Side-chain substitutions in a nanobody against a DUF211 protein

The target was a DUF211 domain-containing protein from Thermoprotei.

Target sequence: MNTFKYRTWYLDNDLQVRGWVPSNSDIGVTKLTLDVLKPREISITDLALALGEIKGINNVEIYVTEVDAKTETLKITISGWNIPPEEIEELINKYGSIRSIDAVVVSRKRQ

Starting nanobody sequence: QWQLVESGGGLVQAGGSLRLSCTASGFTVSDYVMGWYRQTAGNEREWVAVIFPSGSTNYADSVKGRFTISRDNAKNTVYLQMNSLKPEDTAVYYCAAIIFSGGLTYHWGQGTPVTVSS

Predicted structure:
Amino acid sequence: MNTFKYRTWYLDNDLQVRGWVPSNSDIGVTKLTLDVLKPREISITDLALALGEIKGINNVEIYVTEVDAKTETLKITISGWNIPPEEIEELINKYGSIRSIDAVVVSRKRQ
Amino acid sequence: QWQLVESGGGLVQAGGSLRLSCTASGFTVSDYVMGWYRQTAGNEREWVAVIFPSGSTNYADSVKGRFTISRDNAKNTVYLQMNSLKPEDTAVYYCAAIIFSGGLTYHWGQGTPVTVSS
Repeated sequence: MNTFKYRTWYLDNDLQVRGWVPSNSDIGVTKLTLDVLKPREISITDLALALGEIKGINNVEIYVTEVDAKTETLKITISGWNIPPEEIEELINKYGSIRSIDAVVVSRKRQ
Repeated sequence: QWQLVESGGGLVQAGGSLRLSCTASGFTVSDYVMGWYRQTAGNEREWVAVIFPSGSTNYADSVKGRFTISRDNAKNTVYLQMNSLKPEDTAVYYCAAIIFSGGLTYHWGQGTPVTVSS
């Protein structure tokens, strides 16, 4: 424990982190699984790369589960720490139509 | 009111080139997935090329290496450069914007016919 750096943060009113609660908010969303319908022209590679840029995401998996003449159904699994569901959904909606959120995992950071 | 106006179609000999243009009004082309589609008589409309808000592109296998989609954001215009044209490319070409909120919705232009003669 080094109180020097922690005290500087704590004593500066403007630098006191609003929304930063390291000791009282050890729970975060760590995994989302979504069912998404997309036209065949939409690249899953571009979607996966775009999702990977979102803060908190460590891993993006996209599987094509059904193929139609014009559309594909995707299973998208996103994992990381404290991943932002609303931002993820907004991004996916630029590439395809979300049919459902099939799974949400919430985890505690420390034992 | 959203509008898409295609232009640049016409008659061209096999092996030739054409550049199609699609000018949008009522929305910004870089905010949406924009695409070119084509339709022959008696068949369903098929995708040809798309350009994403990021600038990334995707092409149907039948046109890869021959067609290039691009956009000019200052002119709010999407282009399709068609090279090495084949008679099989004969179709009416449509520009579209894809909207995903509330399901899949395409906003279509009126189309521009392209005929490739041998």

However reasonable they look, the structures and binding effects described here were computed, not measured.

The first step was Y106H in the nanobody's CDR3, replacing a tyrosine that hydrogen-bonded to target E41. The substitution was predicted to impair binding. The variant could not be placed reliably on the target, so it is only a guess that the shorter histidine served the glutamate less well.

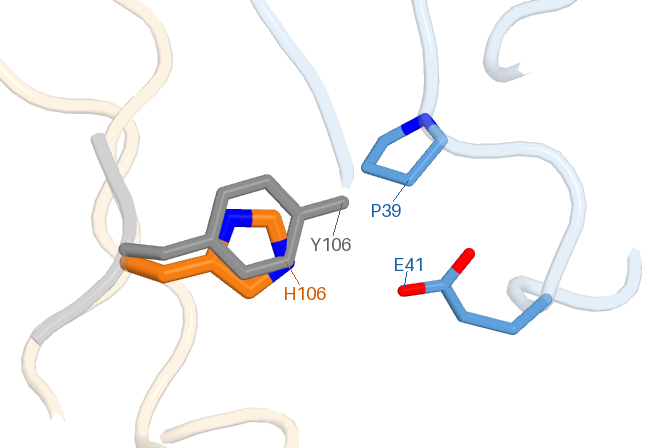
Y106H near target P39 and E41, with the old side chain in gray, the new one in orange and target residues in blue. The close-ups each come from a single predicted structure, whose polar contacts are dashed; some don't hold up in repeat predictions, and the text doesn't count them.

Again from the starting design, L104V shortened a CDR3 leucine that lay against target P39. The modelled interaction got stronger, and this variant became the current lead. Valine touched both L37 and P39 on a target strand, and the backbone of neighboring binder G103 gained a hydrogen bond to target S97. The more compact side chain probably let the loop settle closer.

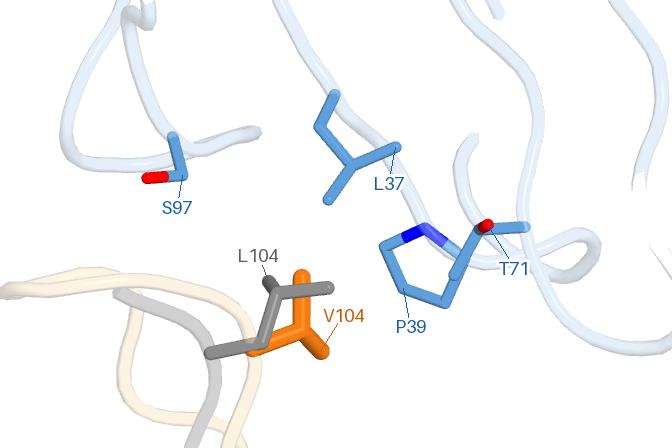
L104V with target L37, P39, T71 and S97.

Y106H was then tried with V104 in place, where the tyrosine still bonded to target E41. The result was a poorer predicted binder. Histidine kept a hydrogen bond to E41, so the contacts alone do not explain the loss, though tyrosine's longer reach may give better geometry.

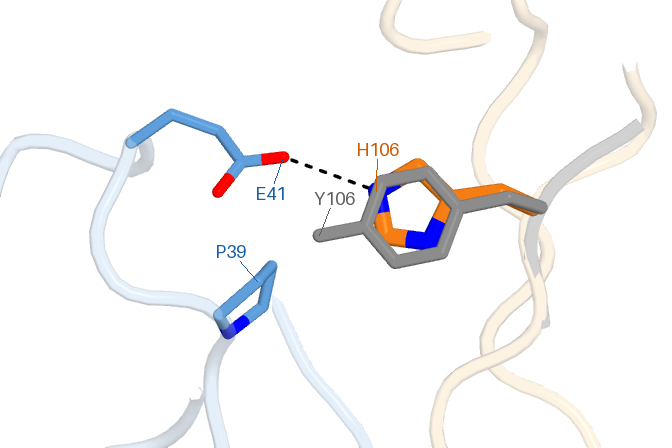
Y106H beside target P39 and E41.

In CDR2, V50Y put a large aromatic ring in place of a valine resting against target E41. This variant was expected to be a much weaker binder than the current lead. No dependable bound structure emerged. Binder Y37, W47 and I98 also clustered around that glutamate, which probably left too little room for another ring.

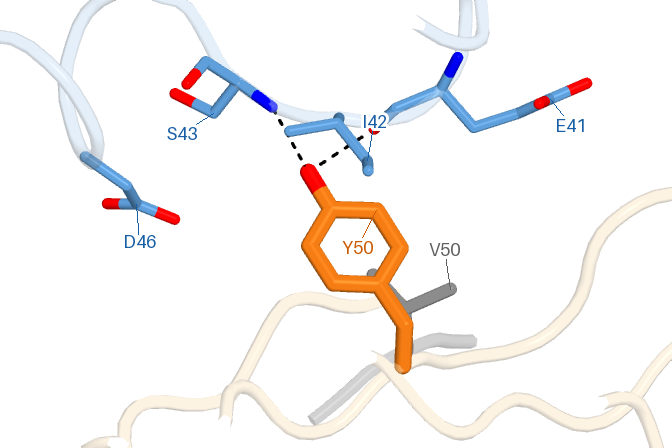
V50Y with target E41, I42, S43 and D46.

V33I+Y106N changed both the CDR1 valine that touched target I42 and the tyrosine bonded to target E41. The modelled interaction became far weaker, and the new contacts were uncertain. Asparagine may be too short to reach E41, and isoleucine may crowd I42, but this step could not separate the two effects.

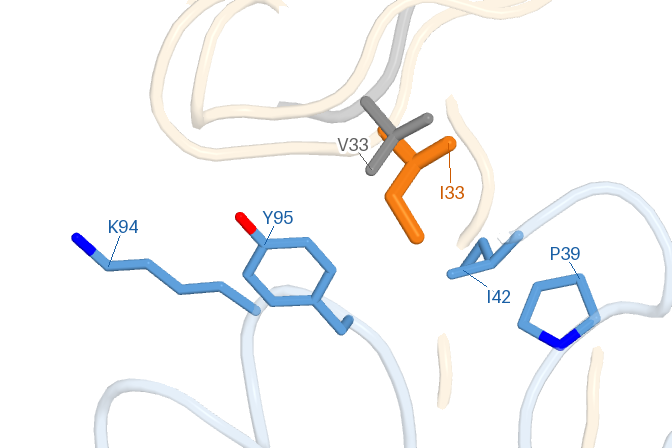
V33I with target P39, I42, K94 and Y95.

The next step was F100Q+G103V in CDR3. Binder F100 lay against target P39, I42 and the stretch from N93 to S97, and both old residues made backbone hydrogen bonds to target S97. Together the substitutions were predicted to impair binding severely, and they left no trustworthy model of the complex. Glutamine lacks the broad nonpolar face of phenylalanine, while valine restricts backbone shapes open to glycine, so either could have unsettled the loop.

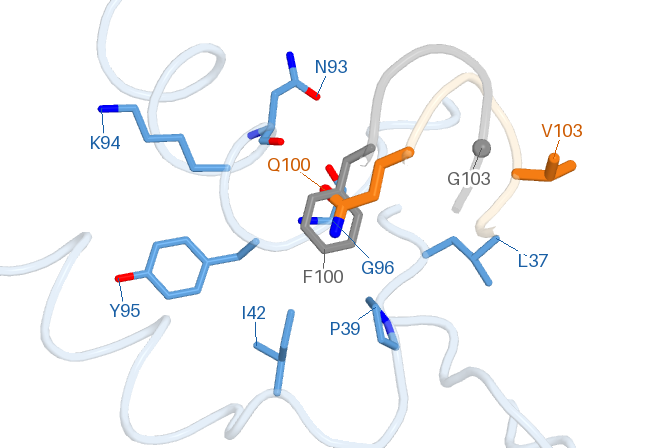
F100Q+G103V with target L37, P39, I42 and N93 to G96.

N58D+F100W enlarged that same ring and put a negative charge on CDR2 position 58, where asparagine had hydrogen-bonded to the backbone of target E41. This pair made a much poorer predicted binder, whose position on the target was unresolved. Aspartate cannot donate a hydrogen bond as asparagine does and might repel E41, while tryptophan might overfill the phenylalanine's site.

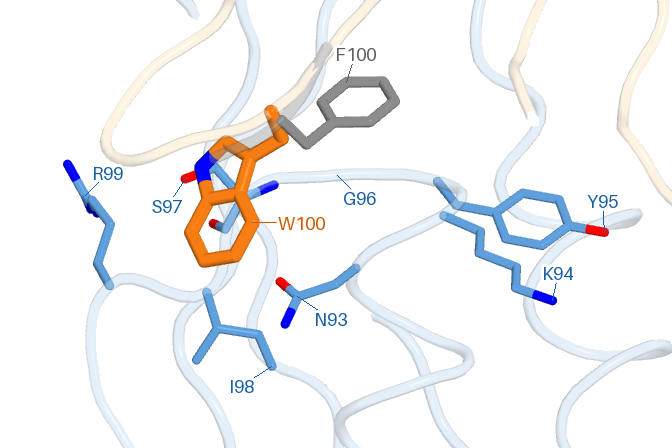
F100W overlaid on the earlier design's pose, with target N93 to R99.

F52Y added a hydroxyl to a CDR2 ring that contacted target I42, D46 and Y95. It was predicted to improve binding greatly and joined V104 in the current lead. Tyrosine kept those contacts, also touched target S43, and hydrogen-bonded to the target backbone at E41 and S43. Next door, binder P53 came against target K94. The likely benefit was that the hydroxyl found polar partners while the ring's packing stayed intact.

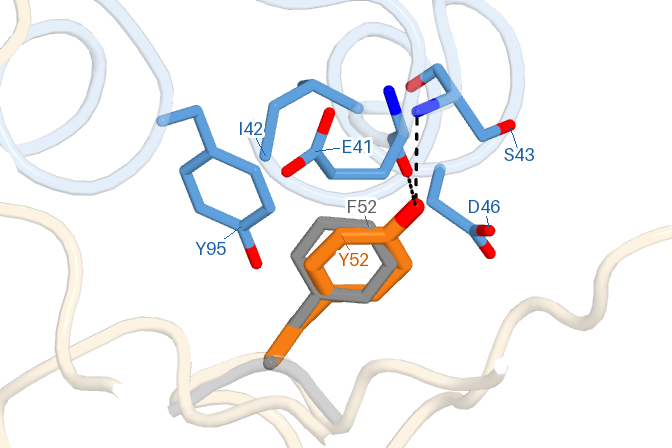
F52Y with target E41, I42, S43, D46 and Y95.

On this background, V33N swapped the valine touching target I42 for a polar residue of similar size. The modelled interaction weakened sharply, and no convincing bound arrangement was found. An amide pressed against isoleucine would give up water without gaining a hydrogen-bond partner, which may account for the loss.

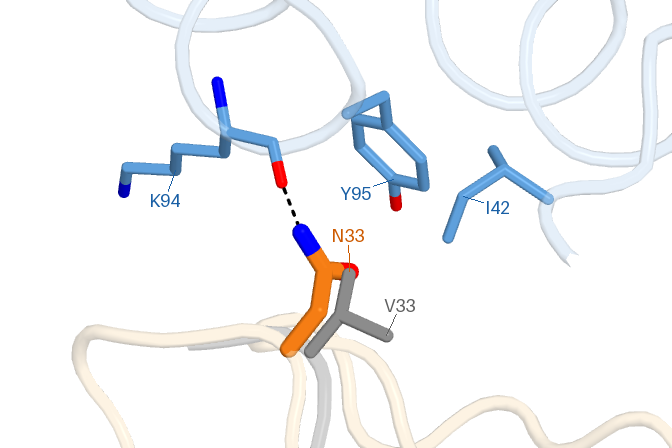
V33N near target I42, K94 and Y95.

Y52R replaced the tyrosine that bonded to the target backbone and lay against target I42, S43, D46 and Y95. The arginine variant was expected to be a far weaker binder, and its contacts could not be assigned. Although arginine could in principle pair with D46, its flexible, charged chain was presumably a poor substitute for a rigid ring tipped with a hydroxyl.

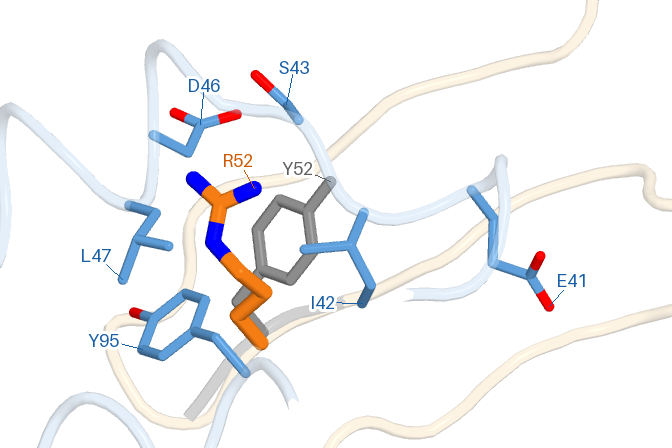
Y52R overlaid on the earlier design's pose, with target E41, I42, S43, D46 and Y95.

Y52F+F100W removed the hydroxyl that bonded to the backbone of target E41 and S43, and enlarged the ring lying on target P39, I42 and N93 to S97. Binding was predicted to be heavily impaired. With no reliable complex to inspect, lost hydrogen bonds and crowding by tryptophan both remained possible causes.

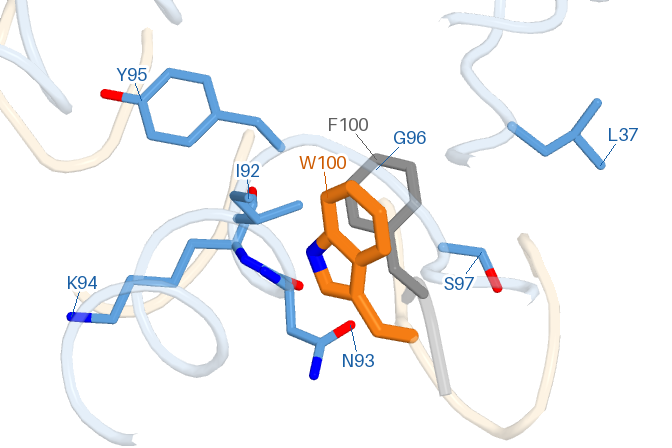
F100W overlaid on the earlier design's pose, with target L37 and I92 to S97.

S54T+S56G altered two CDR2 serines, the first hydrogen-bonded to target Y95 and the second only grazing target D46. This was a better predicted binder, and both substitutions passed into the current lead. T54 kept the hydrogen bond and added packing against Y95, whereas G56 made no lasting contact.

The surroundings shifted too. Binder Y52 gained a hydrogen bond to target D46 but gave up its bond to the E41 backbone and its packing on S43. Binder I98 reached target P39, and binder F100 left target I42. Threonine's methyl group may have improved the fit, and glycine may have relaxed the loop, but this step alone could not divide the credit.

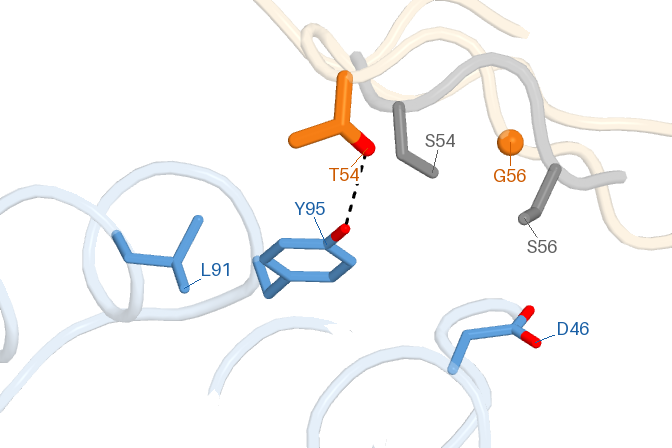
S54T+S56G with target D46, L91 and Y95.

Y52L+Y106W exchanged two binder tyrosines. Y52 had packed against target I42, D46 and Y95 and bonded to D46 and the S43 backbone, while Y106 had bonded to target E41. The modelled interaction got weaker. Leucine touched only Y95, and tryptophan lay against target P39 and K70 with no bond to E41. Binder T54 lost its hold on Y95 and binder I98 its contact with E41, although binder V104 reached target T71. The new packing apparently did not repay the lost contacts.

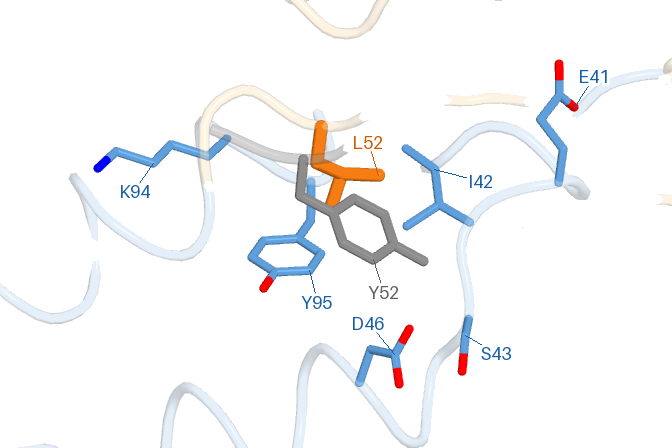
Y52L with target E41, I42, S43, D46 and Y95.

V33I+T54S added a carbon to the side chain touching target I42 and took one from the threonine that packed against and bonded to target Y95. The variant was expected to be a weaker binder. Isoleucine still met I42, but serine only brushed Y95. Binder P53 also lost contact with target K94, and binder F100 lost its backbone bond to target S97. This fits a useful role for the threonine methyl, though extra bulk at position 33 could also have displaced the loops.

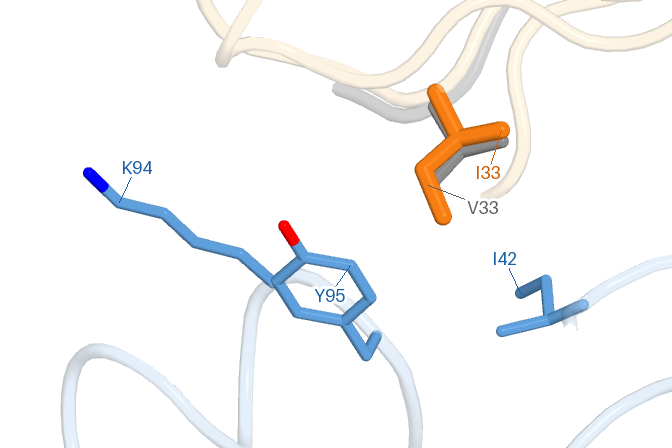
V33I near target I42, K94 and Y95.

With Y52F+Y106H, the nanobody gave up one hydroxyl bonded to target D46 and the S43 backbone, and another bonded to target E41. A far poorer predicted binder resulted. Histidine still bonded to E41, and phenylalanine kept the ring contacts but made no hydrogen bonds. Binder T54 stopped packing against target Y95, while binder F100 regained target I42. The missing bonds at position 52 were a likely cause, and histidine, unfavorable alone earlier, may have added to the cost.

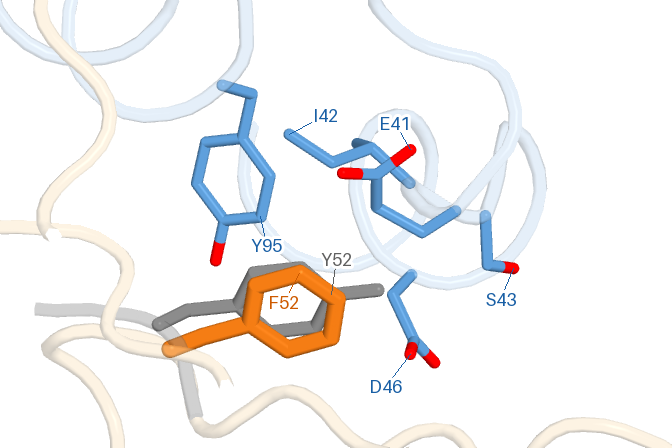
Y52F with target E41, I42, S43, D46 and Y95.

V33Q+F100Q introduced glutamine at two nonpolar positions, the valine on target I42 and the phenylalanine on target P39 and K94 to S97. The pair was predicted to impair binding greatly, and the nanobody had no well-defined placement. Flexible amides probably suit these packing sites poorly, although neither substitution was tested alone.

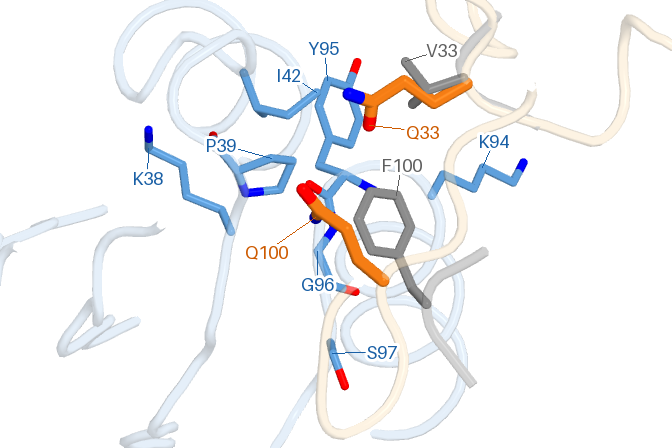
V33Q+F100Q overlaid on the earlier design's pose, with target P39, I42 and K94 to S97.

Y52F was next made by itself, removing only the hydroxyl that bonded to target D46 and the S43 backbone. The modelled interaction became much weaker. Phenylalanine still lay against target I42, S43, D46 and Y95, and binder F100 even gained target I42 and N93, though binder T54 lost its packing on Y95. So large a loss with the ring still in place suggests that the hydroxyl's hydrogen bonds were what set tyrosine apart.

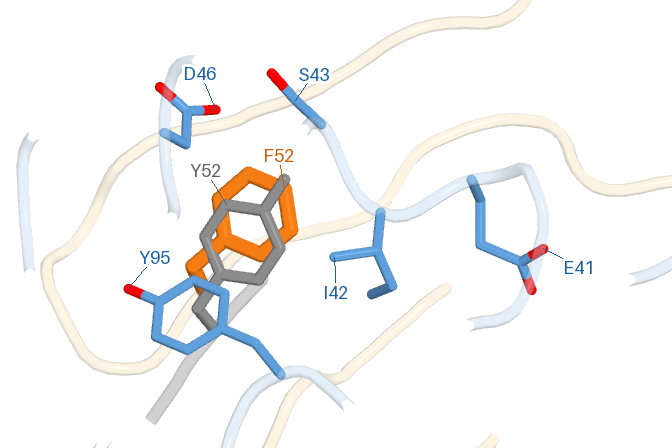
Y52F among target E41, I42, S43, D46 and Y95.

T57N+F100E changed a CDR2 threonine in marginal contact with target D46, along with the phenylalanine covering target P39 and K94 to S97. This variant was expected to be a much weaker binder. Asparagine remained just as marginal. Glutamate touched target N93, G96 and S97 but lost P39, K94, Y95 and the backbone bond to S97, and binder T54 no longer packed against Y95. Putting a charge in the ring's place seems the likelier cause, though it was not isolated.

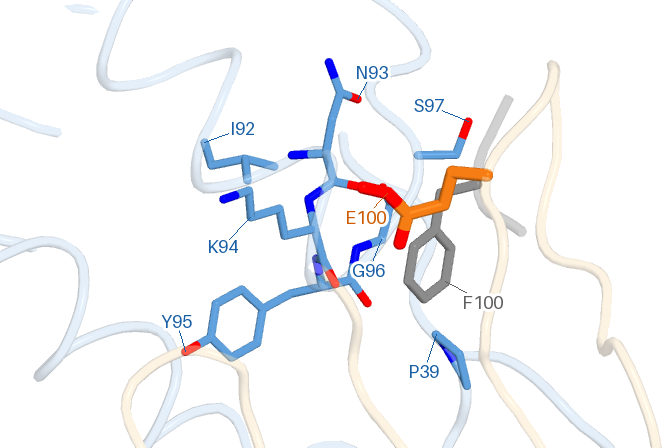
F100E with target P39 and I92 to S97.

V104G removed the side chain that rested on target L37 and P39. It was predicted to impair binding severely. Glycine made no persistent contact, and the changes extended to CDR2. Binder Y52 traded its bond to target D46 for one to the E41 backbone, binder T54 left target Y95 for target A50, and binder P53 met Y95. Valine may therefore help to position the whole nanobody as well as supplying local packing.

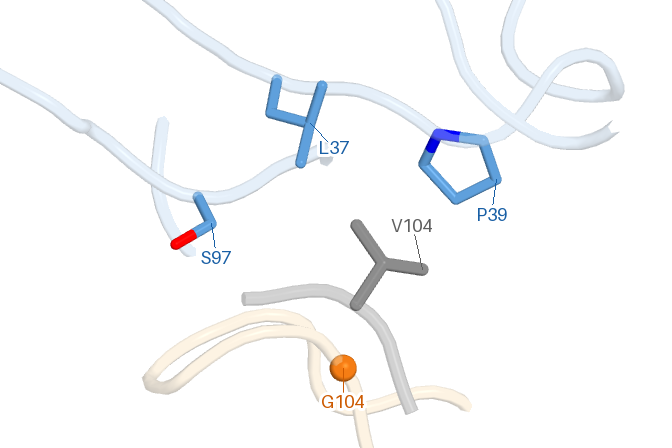
V104G with target L37, P39 and S97.

The best design of the series carried F52Y+S54T+S56G+L104V, numbered sequentially along the chain rather than by an antibody scheme. It had a confidently modelled interface and was a far better predicted binder than the start.

Its sequence was: QWQLVESGGGLVQAGGSLRLSCTASGFTVSDYVMGWYRQTAGNEREWVAVIYPTGGTNYADSVKGRFTISRDNAKNTVYLQMNSLKPEDTAVYYCAAIIFSGGVTYHWGQGTPVTVSS

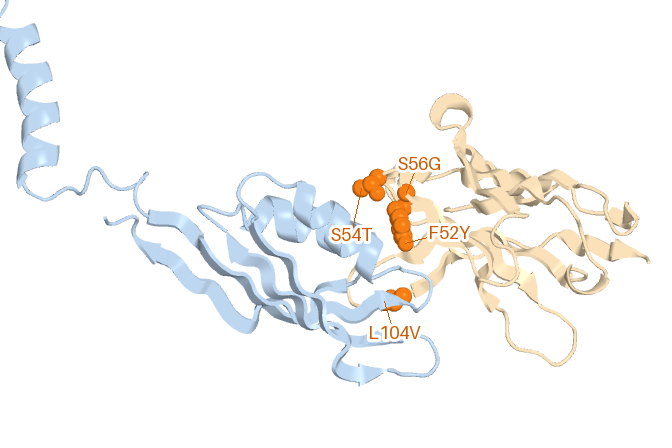
The whole final complex, with the target in pale blue, the nanobody in pale orange and the side chains that differ from the start as orange spheres.

Against this target, the predictions favored a binder that surrounded target E41 and packed closely on either side of it. Binder Y37 and Y106 hydrogen-bonded to that glutamate, N58 held its backbone, and W47, V50 and I98 enclosed it. The clearest preference was for tyrosine at binder position 52, with its ring against target I42 and Y95 and its hydroxyl available to D46 and the S43 backbone. The favored binder also had phenylalanine at 100 over target K94 to S97, compact valines at 33 and 104, glycine at 103 with its backbone bonded to target S97, and threonine at 54 paired with glycine at 56.

The predictions argued against a bulky ring at binder position 50, a polar residue at 33, histidine at 106, and loss of either the hydroxyl at 52 or the side chain at 104. Every variant with a polar, charged or larger residue at 100 was also a much poorer predicted binder, although each of those carried a second substitution.